# Editing a minibinder against a Verrucomicrobiota transcriptional regulator

The starting design was an 87-residue minibinder that rested mainly on its fourth and fifth helices against the target, a transcriptional regulator from Verrucomicrobiota (possibly a single domain of it). The structures here were modeled, not measured, so every effect on binding is a prediction.

Target sequence: MALTRDYKETVVARIQRDPKFARLFYAGAIEMLLEGDTAGGLSRLRDLVHAEITFKELARQTGLGEKTLHRMLHRKGNPTARNLGLIVKRIGEDLGITPRVEVGAAR

Starting binder: MAEYFEEVKDKEVREALERILELIENGNLEKALELARKVVDENFPPDTANGRFLRFQLAYAGGNPKRMKRLLREAGDMAGSSYPEMQ

In silico complex, binder last:
């Protein structure tokens, strides 16, 4: 039994039971994507879908295939900008939040 | 970022998190990582959800300053909030 799987189950449960953590985890996913850490960002989005929406419901809401969504959110996935934006939007709506973007010094 | 430490009641933990942030901002990433590891080991038992999460994220961060800052934000939230069913 791989340690990674046990960790993922723990993270999913935490997201489900701790709304403040879920919001931080969501913000982290977006930050990772914007920093070019695509694998990290997609992996967090996948965990959020498991915890907050389910892949079945996300497929229904987006009109995309469930298997396609799994491939998109795999750490090596490459969703289109349109699909990534839609997925990020749906997760935010489920969490009751909207991301705001501020730009500043890179430091 | 400092706003995530405002809810940390334990003064020693809050000051350590602030010190780690200072080290990161000054480019002392190796020292920041060492102090972060110590704080996690002393305050987040490894058999809890928070402890497992922070150790994974610490290993993933590997001294990367943006990843380290994200870790600090998450650690501050965990130290400031109580989530007993996950500990």
């Amino acid at each position: 039994m791989a340690l990674t799987r046990d960790y993922k189950e723990t993270v999913v449960a935490r997201i489900q039971r701790d709304p403040k953590f879920a919001r931080l985890f969501y913000a982290g996913a977006i930050e990772m994507l914007l920093e070019g850490d695509t694998a990290g960002g997609l992996s967090r989005l996948r965990d959020l879908v498991h915890a907050e929406i389910t892949f079945k419901e996300l497929a229904r809401q987006t009109g995309l295939g469930e298997k396609t969504l799994h491939r998109m959110l795999h750490r090596k996935g490459n969703p289109t900008a349109r699909n990534l934006g839609l997925i990020v939007k749906r997760i935010g709506e489920d969490l009751g939040i909207t991301p705001r973007v501020e730009v500043g010094a890179a430091r | 970022m400092a706003e995530y430490f405002e809810e940390v009641k334990d003064k020693e933990v809050r000051e350590a998190l602030e010190r780690i942030l200072e080290l990161i901002e000054n480019g002392n990433l190796e020292k920041a990582l060492e102090l972060a590891r110590k704080v996690v080991d002393e305050n987040f038992p490894p058999d809890t959800a928070n402890g497992r999460f922070l150790r994974f994220q610490l290993a993933y961060a590997g001294g990367n300053p943006k990843r380290m800052k994200r870790l600090l934000r998450e650690a501050g939230d965990m130290a400031g909030s109580s989530y007993p069913e996950m500990q």

On helix 4, the binder's F53 lay against target Y7, V11, F21 and F25. Helix 5 supplied salt bridges, including those from binder R67, R70 and E74 to target D37, E31/E35 and R44, respectively. The binder's tail lay over target R14.

A script chose the edits, all in the binder. Each mutant was built from and compared with the reference, the best design up to that point.

## Q57D

Binder Q57, on helix 4, hydrogen-bonded to target Y7 and R44. Replacing it with aspartate gave a predicted loss, and the model could not place the binder reliably. An acid near an arginine looks attractive, but aspartate is shorter than glutamine and may not have reached those partners.

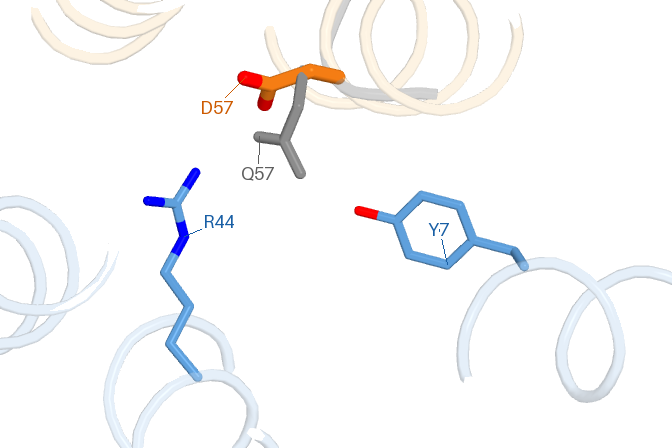
Q57D overlaid on the reference pose near target Y7 and R44, with the old side chain gray, the new one orange and target residues blue. Here and below, any dashes link polar atoms that lie close in one sampled model; some don't hold up in repeat predictions, and the text doesn't count them.

## E7R + R73M

Binder E7, in a loop, formed a salt bridge with target K20, while R73 on helix 5 paired with target E31 and touched L24. The mutant underperformed in silico, with no dependable pose. Each edit removed a complementary charge, so either could have been responsible.

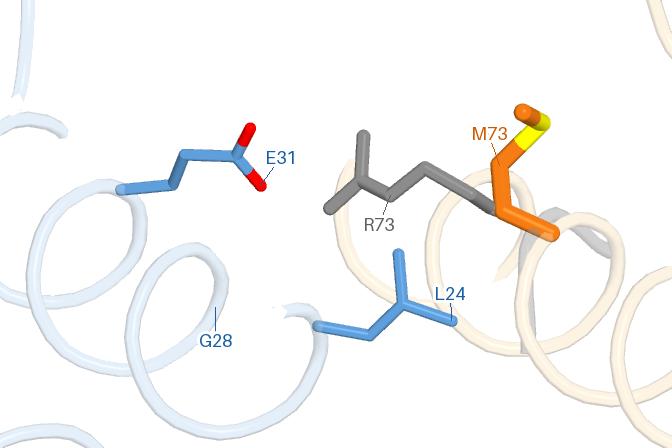
R73M on the reference pose, with target L24, G28 and E31.

## F56Y + Q57R

These helix 4 neighbors both contacted target Y7, F56 by packing and Q57 by hydrogen bonding. Q57 also reached target R44. The pair of edits was predicted to bind worse, and its placement was uncertain. The new arginine may have been repelled by target R44, though the added hydroxyl at 56 could also have mattered.

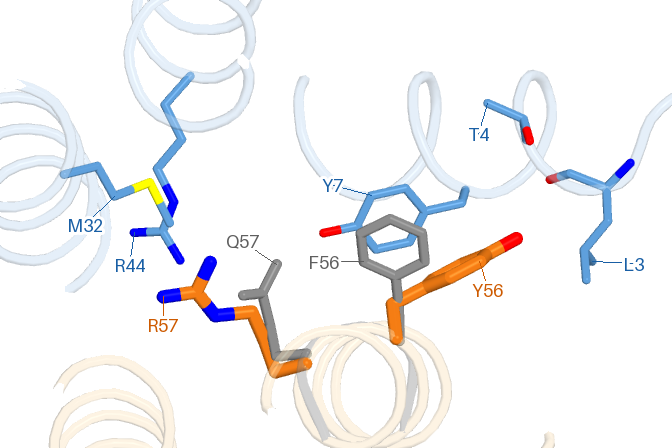
F56Y and Q57R on the reference pose, near target L3, Y7 and R44.

## D77M

Binder D77, on helix 5, had mixed surroundings: salt bridges to target R14 and K20, the like charge of target D18 nearby, and contact with L24. Methionine produced a predicted gain and became part of the reference.

M77 settled against target K20, F21 and L24, while binder M78 lost touch with target R14. Covering this nonpolar patch and removing the repulsion from D18 apparently outweighed the lost salt bridges.

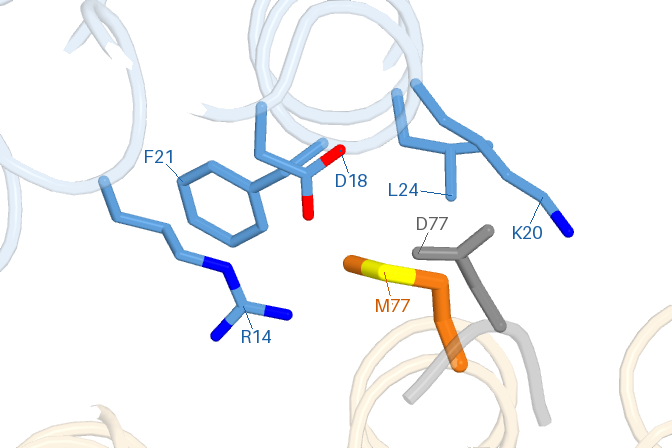
D77M among target R14, D18, K20, F21 and L24.

## E74K

Binder E74, also on helix 5, formed a salt bridge with target R44. Reversing its charge brought a large predicted loss and left no credible pose. The likely reason is that an attraction became a repulsion within the interface.

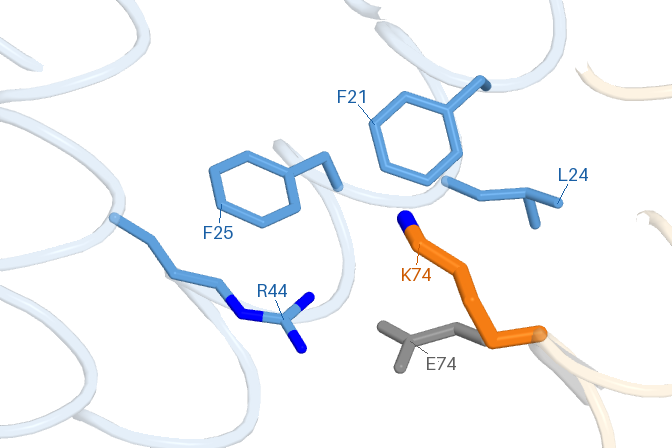
E74K on the reference pose, with target F21, L24, F25 and R44.

## R70K + E74A + Y83P

Binder R70 bridged target E31 and E35 and lay against G28 and M32. E74 paired with target R44, and Y83 in the tail covered target R14, R17 and D18. This mutant was predicted to bind far worse, and its position was unresolved. Losing the acid at 74 would fit the E74K result, but the shorter base and the missing aromatic ring were also suspects.

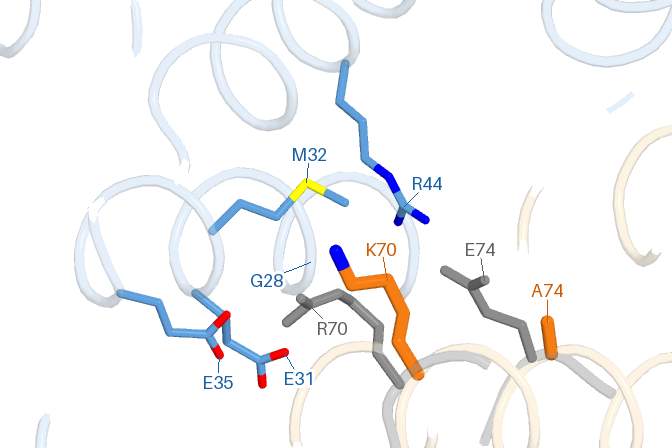
R70K and E74A on the reference pose, facing target E31, M32, E35 and R44.

## Q57W + M78I

Binder Q57 still hydrogen-bonded to target Y7 and R44, and M78 on helix 5 rested on target F21. The mutant outperformed the reference in silico, and both edits were carried forward.

W57 kept a hydrogen bond to Y7 and pressed against target M32, G40 and R44, while I78 stayed on F21. Elsewhere, binder F53 traded target Y7 for R44, and binder Y4 and E7 lost their contacts. Tryptophan offers a broad, uncharged surface plus a hydrogen-bond donor, which may suit this site better than aspartate or arginine. Its contribution was not separated from that of M78I, however.

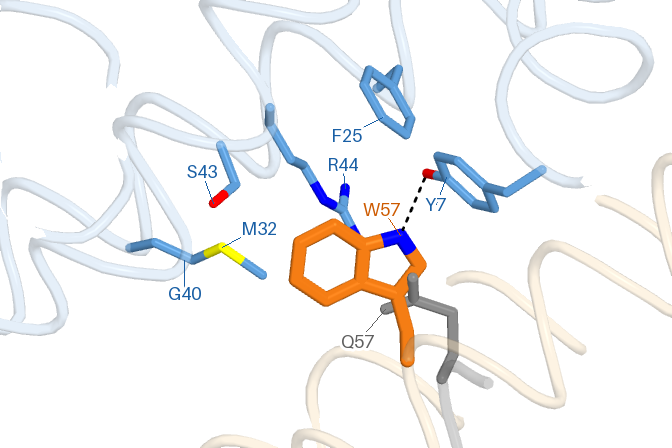
Q57W with target Y7, F25, M32, G40, S43 and R44.

## N50E + R70P + R73L

Binder N50, on helix 4, hydrogen-bonded to target R14. R70 and R73 both paired with target E31, and R70 also reached E35 and M32. The predicted loss was large, with no trustworthy pose. Removing both arginines probably left the target's acidic patch unmatched, and proline may have distorted helix 5. The effect of N50E could not be distinguished.

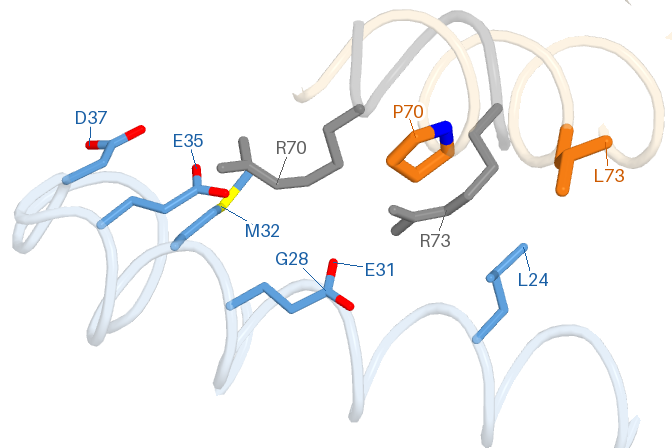
R70P and R73L opposite target L24, E31, M32 and E35.

## G80A

Binder G80, on helix 5, made no consistent contact with the target. With alanine there, the design was predicted to bind much worse and could not be placed with confidence. The contacts do not explain this. Glycine may have allowed a backbone shape needed where the helix gives way to the tail, but that is conjecture.

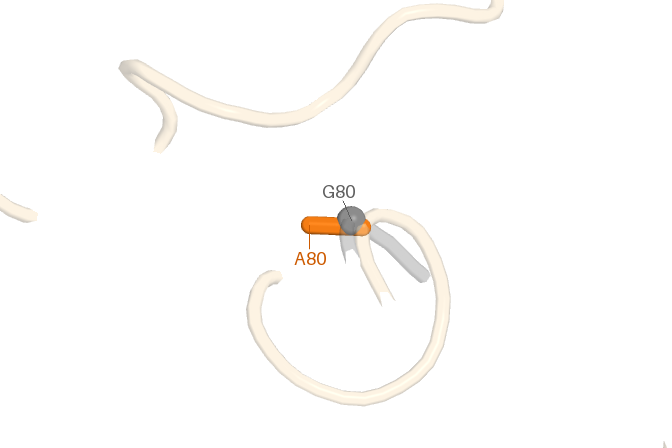
G80A on the reference pose, with no target residue close enough to draw.

## E25Q

Binder E25 sat on helix 2, away from the target. Swapping its acid for an amide made the design underperform badly in silico, with no reliable pose. Nothing in the interface contacts accounts for that result.

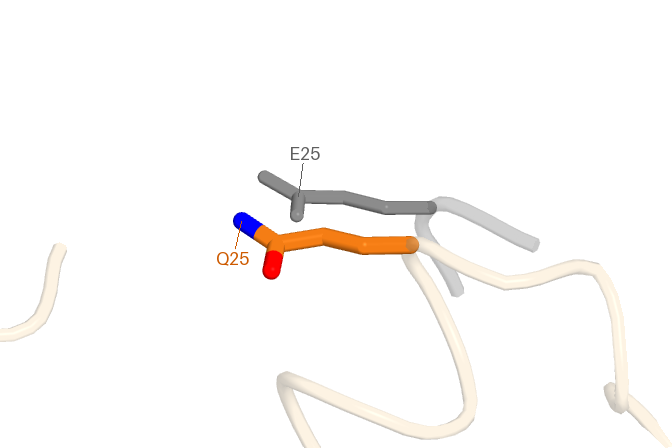
E25Q, with no target residue near enough to show.

## I78V + E85K

Binder I78 leaned on target F21, and E85 in the tail only grazed target R14. Predicted binding was essentially unchanged, so the reference stayed as it was. V78 still touched F21, and K85 had no lasting partner. A slightly smaller hydrophobic residue seemed adequate at 78, and the charge at 85 appeared to matter little.

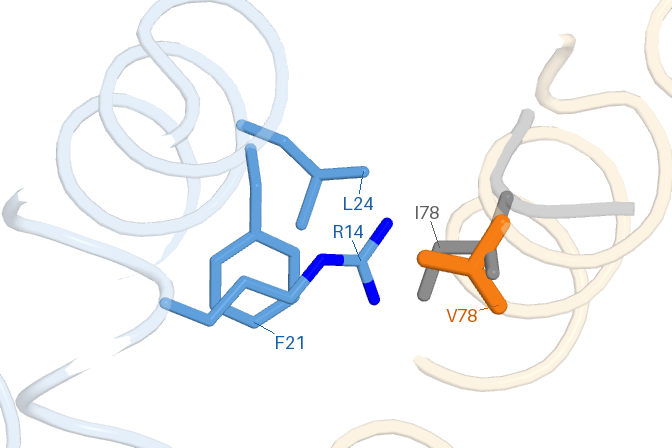
I78V beside target R14, F21 and L24.

## F53E + F56I + E74V

Binder F53 nestled among target V11, F21, F25 and R44, and F56 lay on target Y7. E74 touched target L24 and paired with R44. Together the edits caused a large predicted loss, leaving the pose undetermined. Burying glutamate in a mostly hydrophobic site was probably costly, although the mutant also gave up the ring at 56 and the salt bridge at 74.

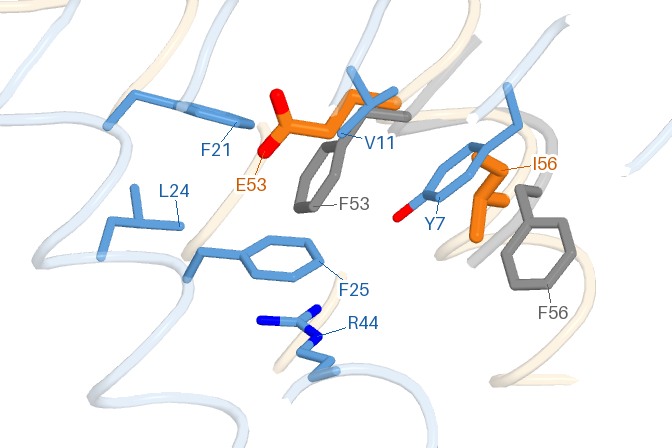
F53E and F56I on the reference pose, near target Y7, V11, F21, F25 and R44.

## R67K + I78T + Y83V

Binder R67, on helix 5, paired with target D37. I78 contacted target F21, and Y83 lay across target R14 and D18. The mutant fell far below the reference in silico and had no convincing pose. Threonine is about the size of the tolerated valine, so its polarity may have hurt. The lost tyrosine ring or lysine's shorter reach could equally be the cause.

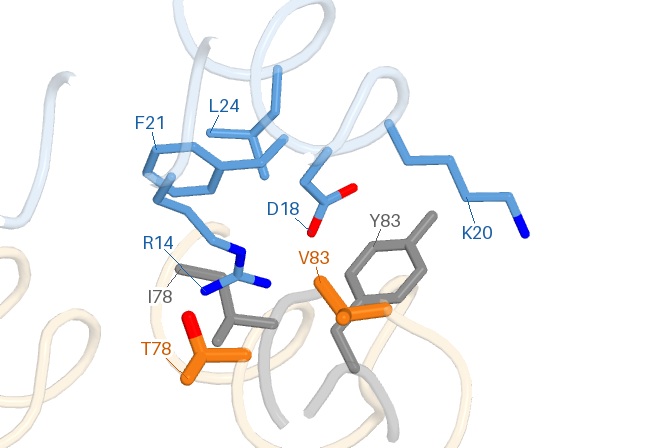
I78T and Y83V on the reference pose, with target R14, D18, F21 and L24.

## N28E + N50V + R52Q

Binder N28, in a loop, had no regular target partner. On helix 4, N50 hydrogen-bonded to target R14, while R52 formed a salt bridge with target D6 and touched T10. The result was a large predicted gain, and all three edits joined the reference.

E28 remained clear of the target, V50 only brushed R14, and Q52 rested against D6 and Y7. Meanwhile, binder Y83 left target D18, met F21 and switched from packing on R14 to hydrogen-bonding with it. Binder I78 added target L24, and F53 lost target V11. Releasing R14 from N50 may have let the tail settle differently, but no edit was tested alone.

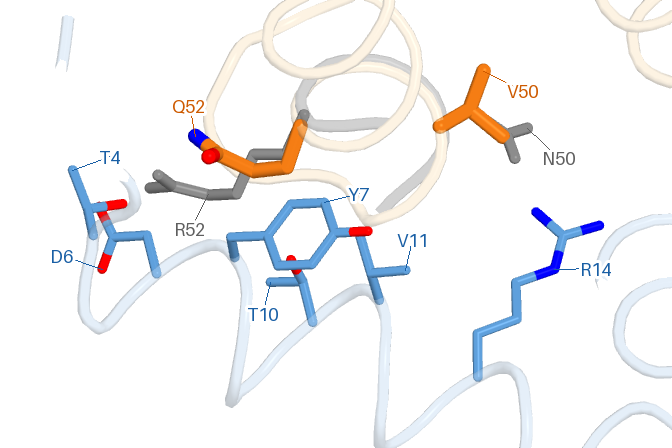
N50V and R52Q near target D6, Y7, T10 and R14.

## W57A + R70K

Binder W57 hydrogen-bonded to target Y7 and covered M32, G40 and R44, while R70 spanned target E31 and E35 and touched M32. Shortening both was predicted to make binding far worse, and no clear pose emerged. Alanine probably left a gap where the indole had been. Lysine kept the charge at 70 but may have bridged the acids less well than arginine.

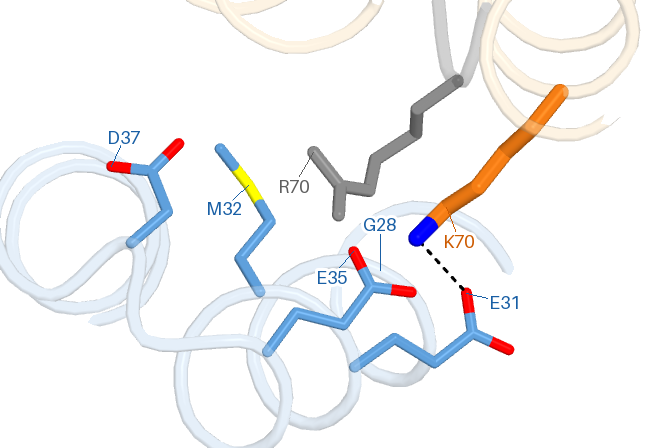
R70K opposite target G28, E31, M32, E35 and D37.

## V50T + K66Y + R73N

Binder V50 made only glancing contact with target R14, as did K66 on helix 5 with target E35. R73 held a salt bridge to target E31. This combination showed a large predicted loss, with no secure placement. Losing the bridge is a plausible cause, consistent with the other mutants that replaced R73, though each of those also carried further edits.

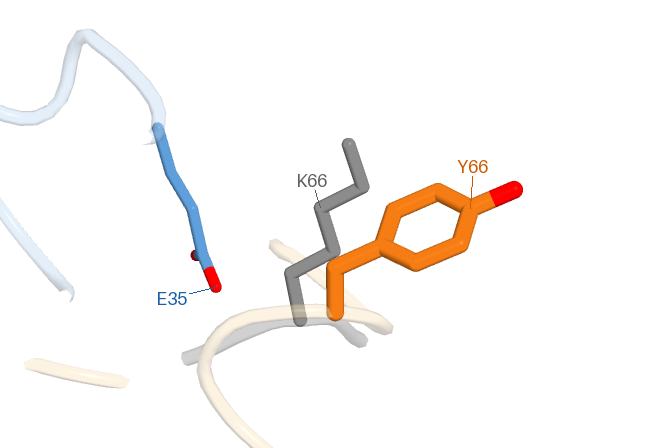
K66Y on the reference pose, next to target E35.

## The best design

The best design combined N28E, N50V, R52Q, Q57W, D77M and M78I. It was predicted to bind far better than the start, with a confidently modeled interface.

Final binder: MAEYFEEVKDKEVREALERILELIENGELEKALELARKVVDENFPPDTAVGQFLRFWLAYAGGNPKRMKRLLREAGMIAGSSYPEMQ

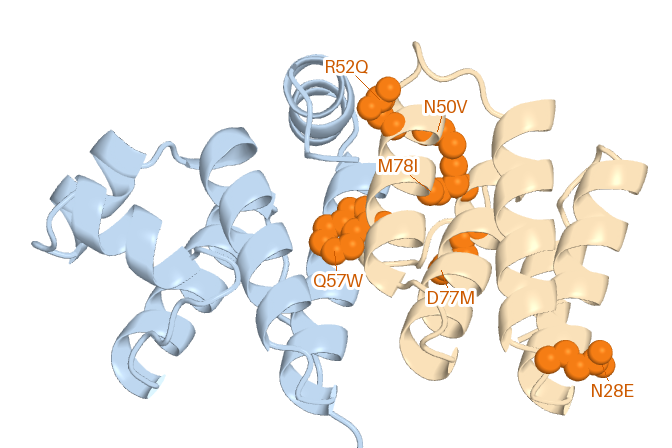
The whole final complex, with the target pale blue, the binder pale orange and side chains that differ from the start as orange spheres.

## What this target wants from a binder

The predictions favor a hydrophobic center. Binder F53 covered target F21 and F25, F56 met target L3 and Y7, and W57 combined bulk with a hydrogen bond to Y7. Around target F21 and L24, they favor methionine over aspartate at 77 and isoleucine or valine at 78, with Y83 adding both a ring and a hydrogen bond to target R14.

Around that center, the models favor matched charges: an acid at binder 74 for target R44, and arginines at 67, 70 and 73 for target D37, E31 and E35. Binder Y60 also hydrogen-bonded to D37. The evidence is most direct at 74, since the arginines changed only in combinations. V50 and Q52 were favored as a package with E28.

The predictions argue against a positive charge at 74, aspartate at 57 and, less directly, other charged or small residues in the hydrophobic center or proline within helix 5. They also favor leaving binder G80 and E25 alone, although neither steadily touched the target.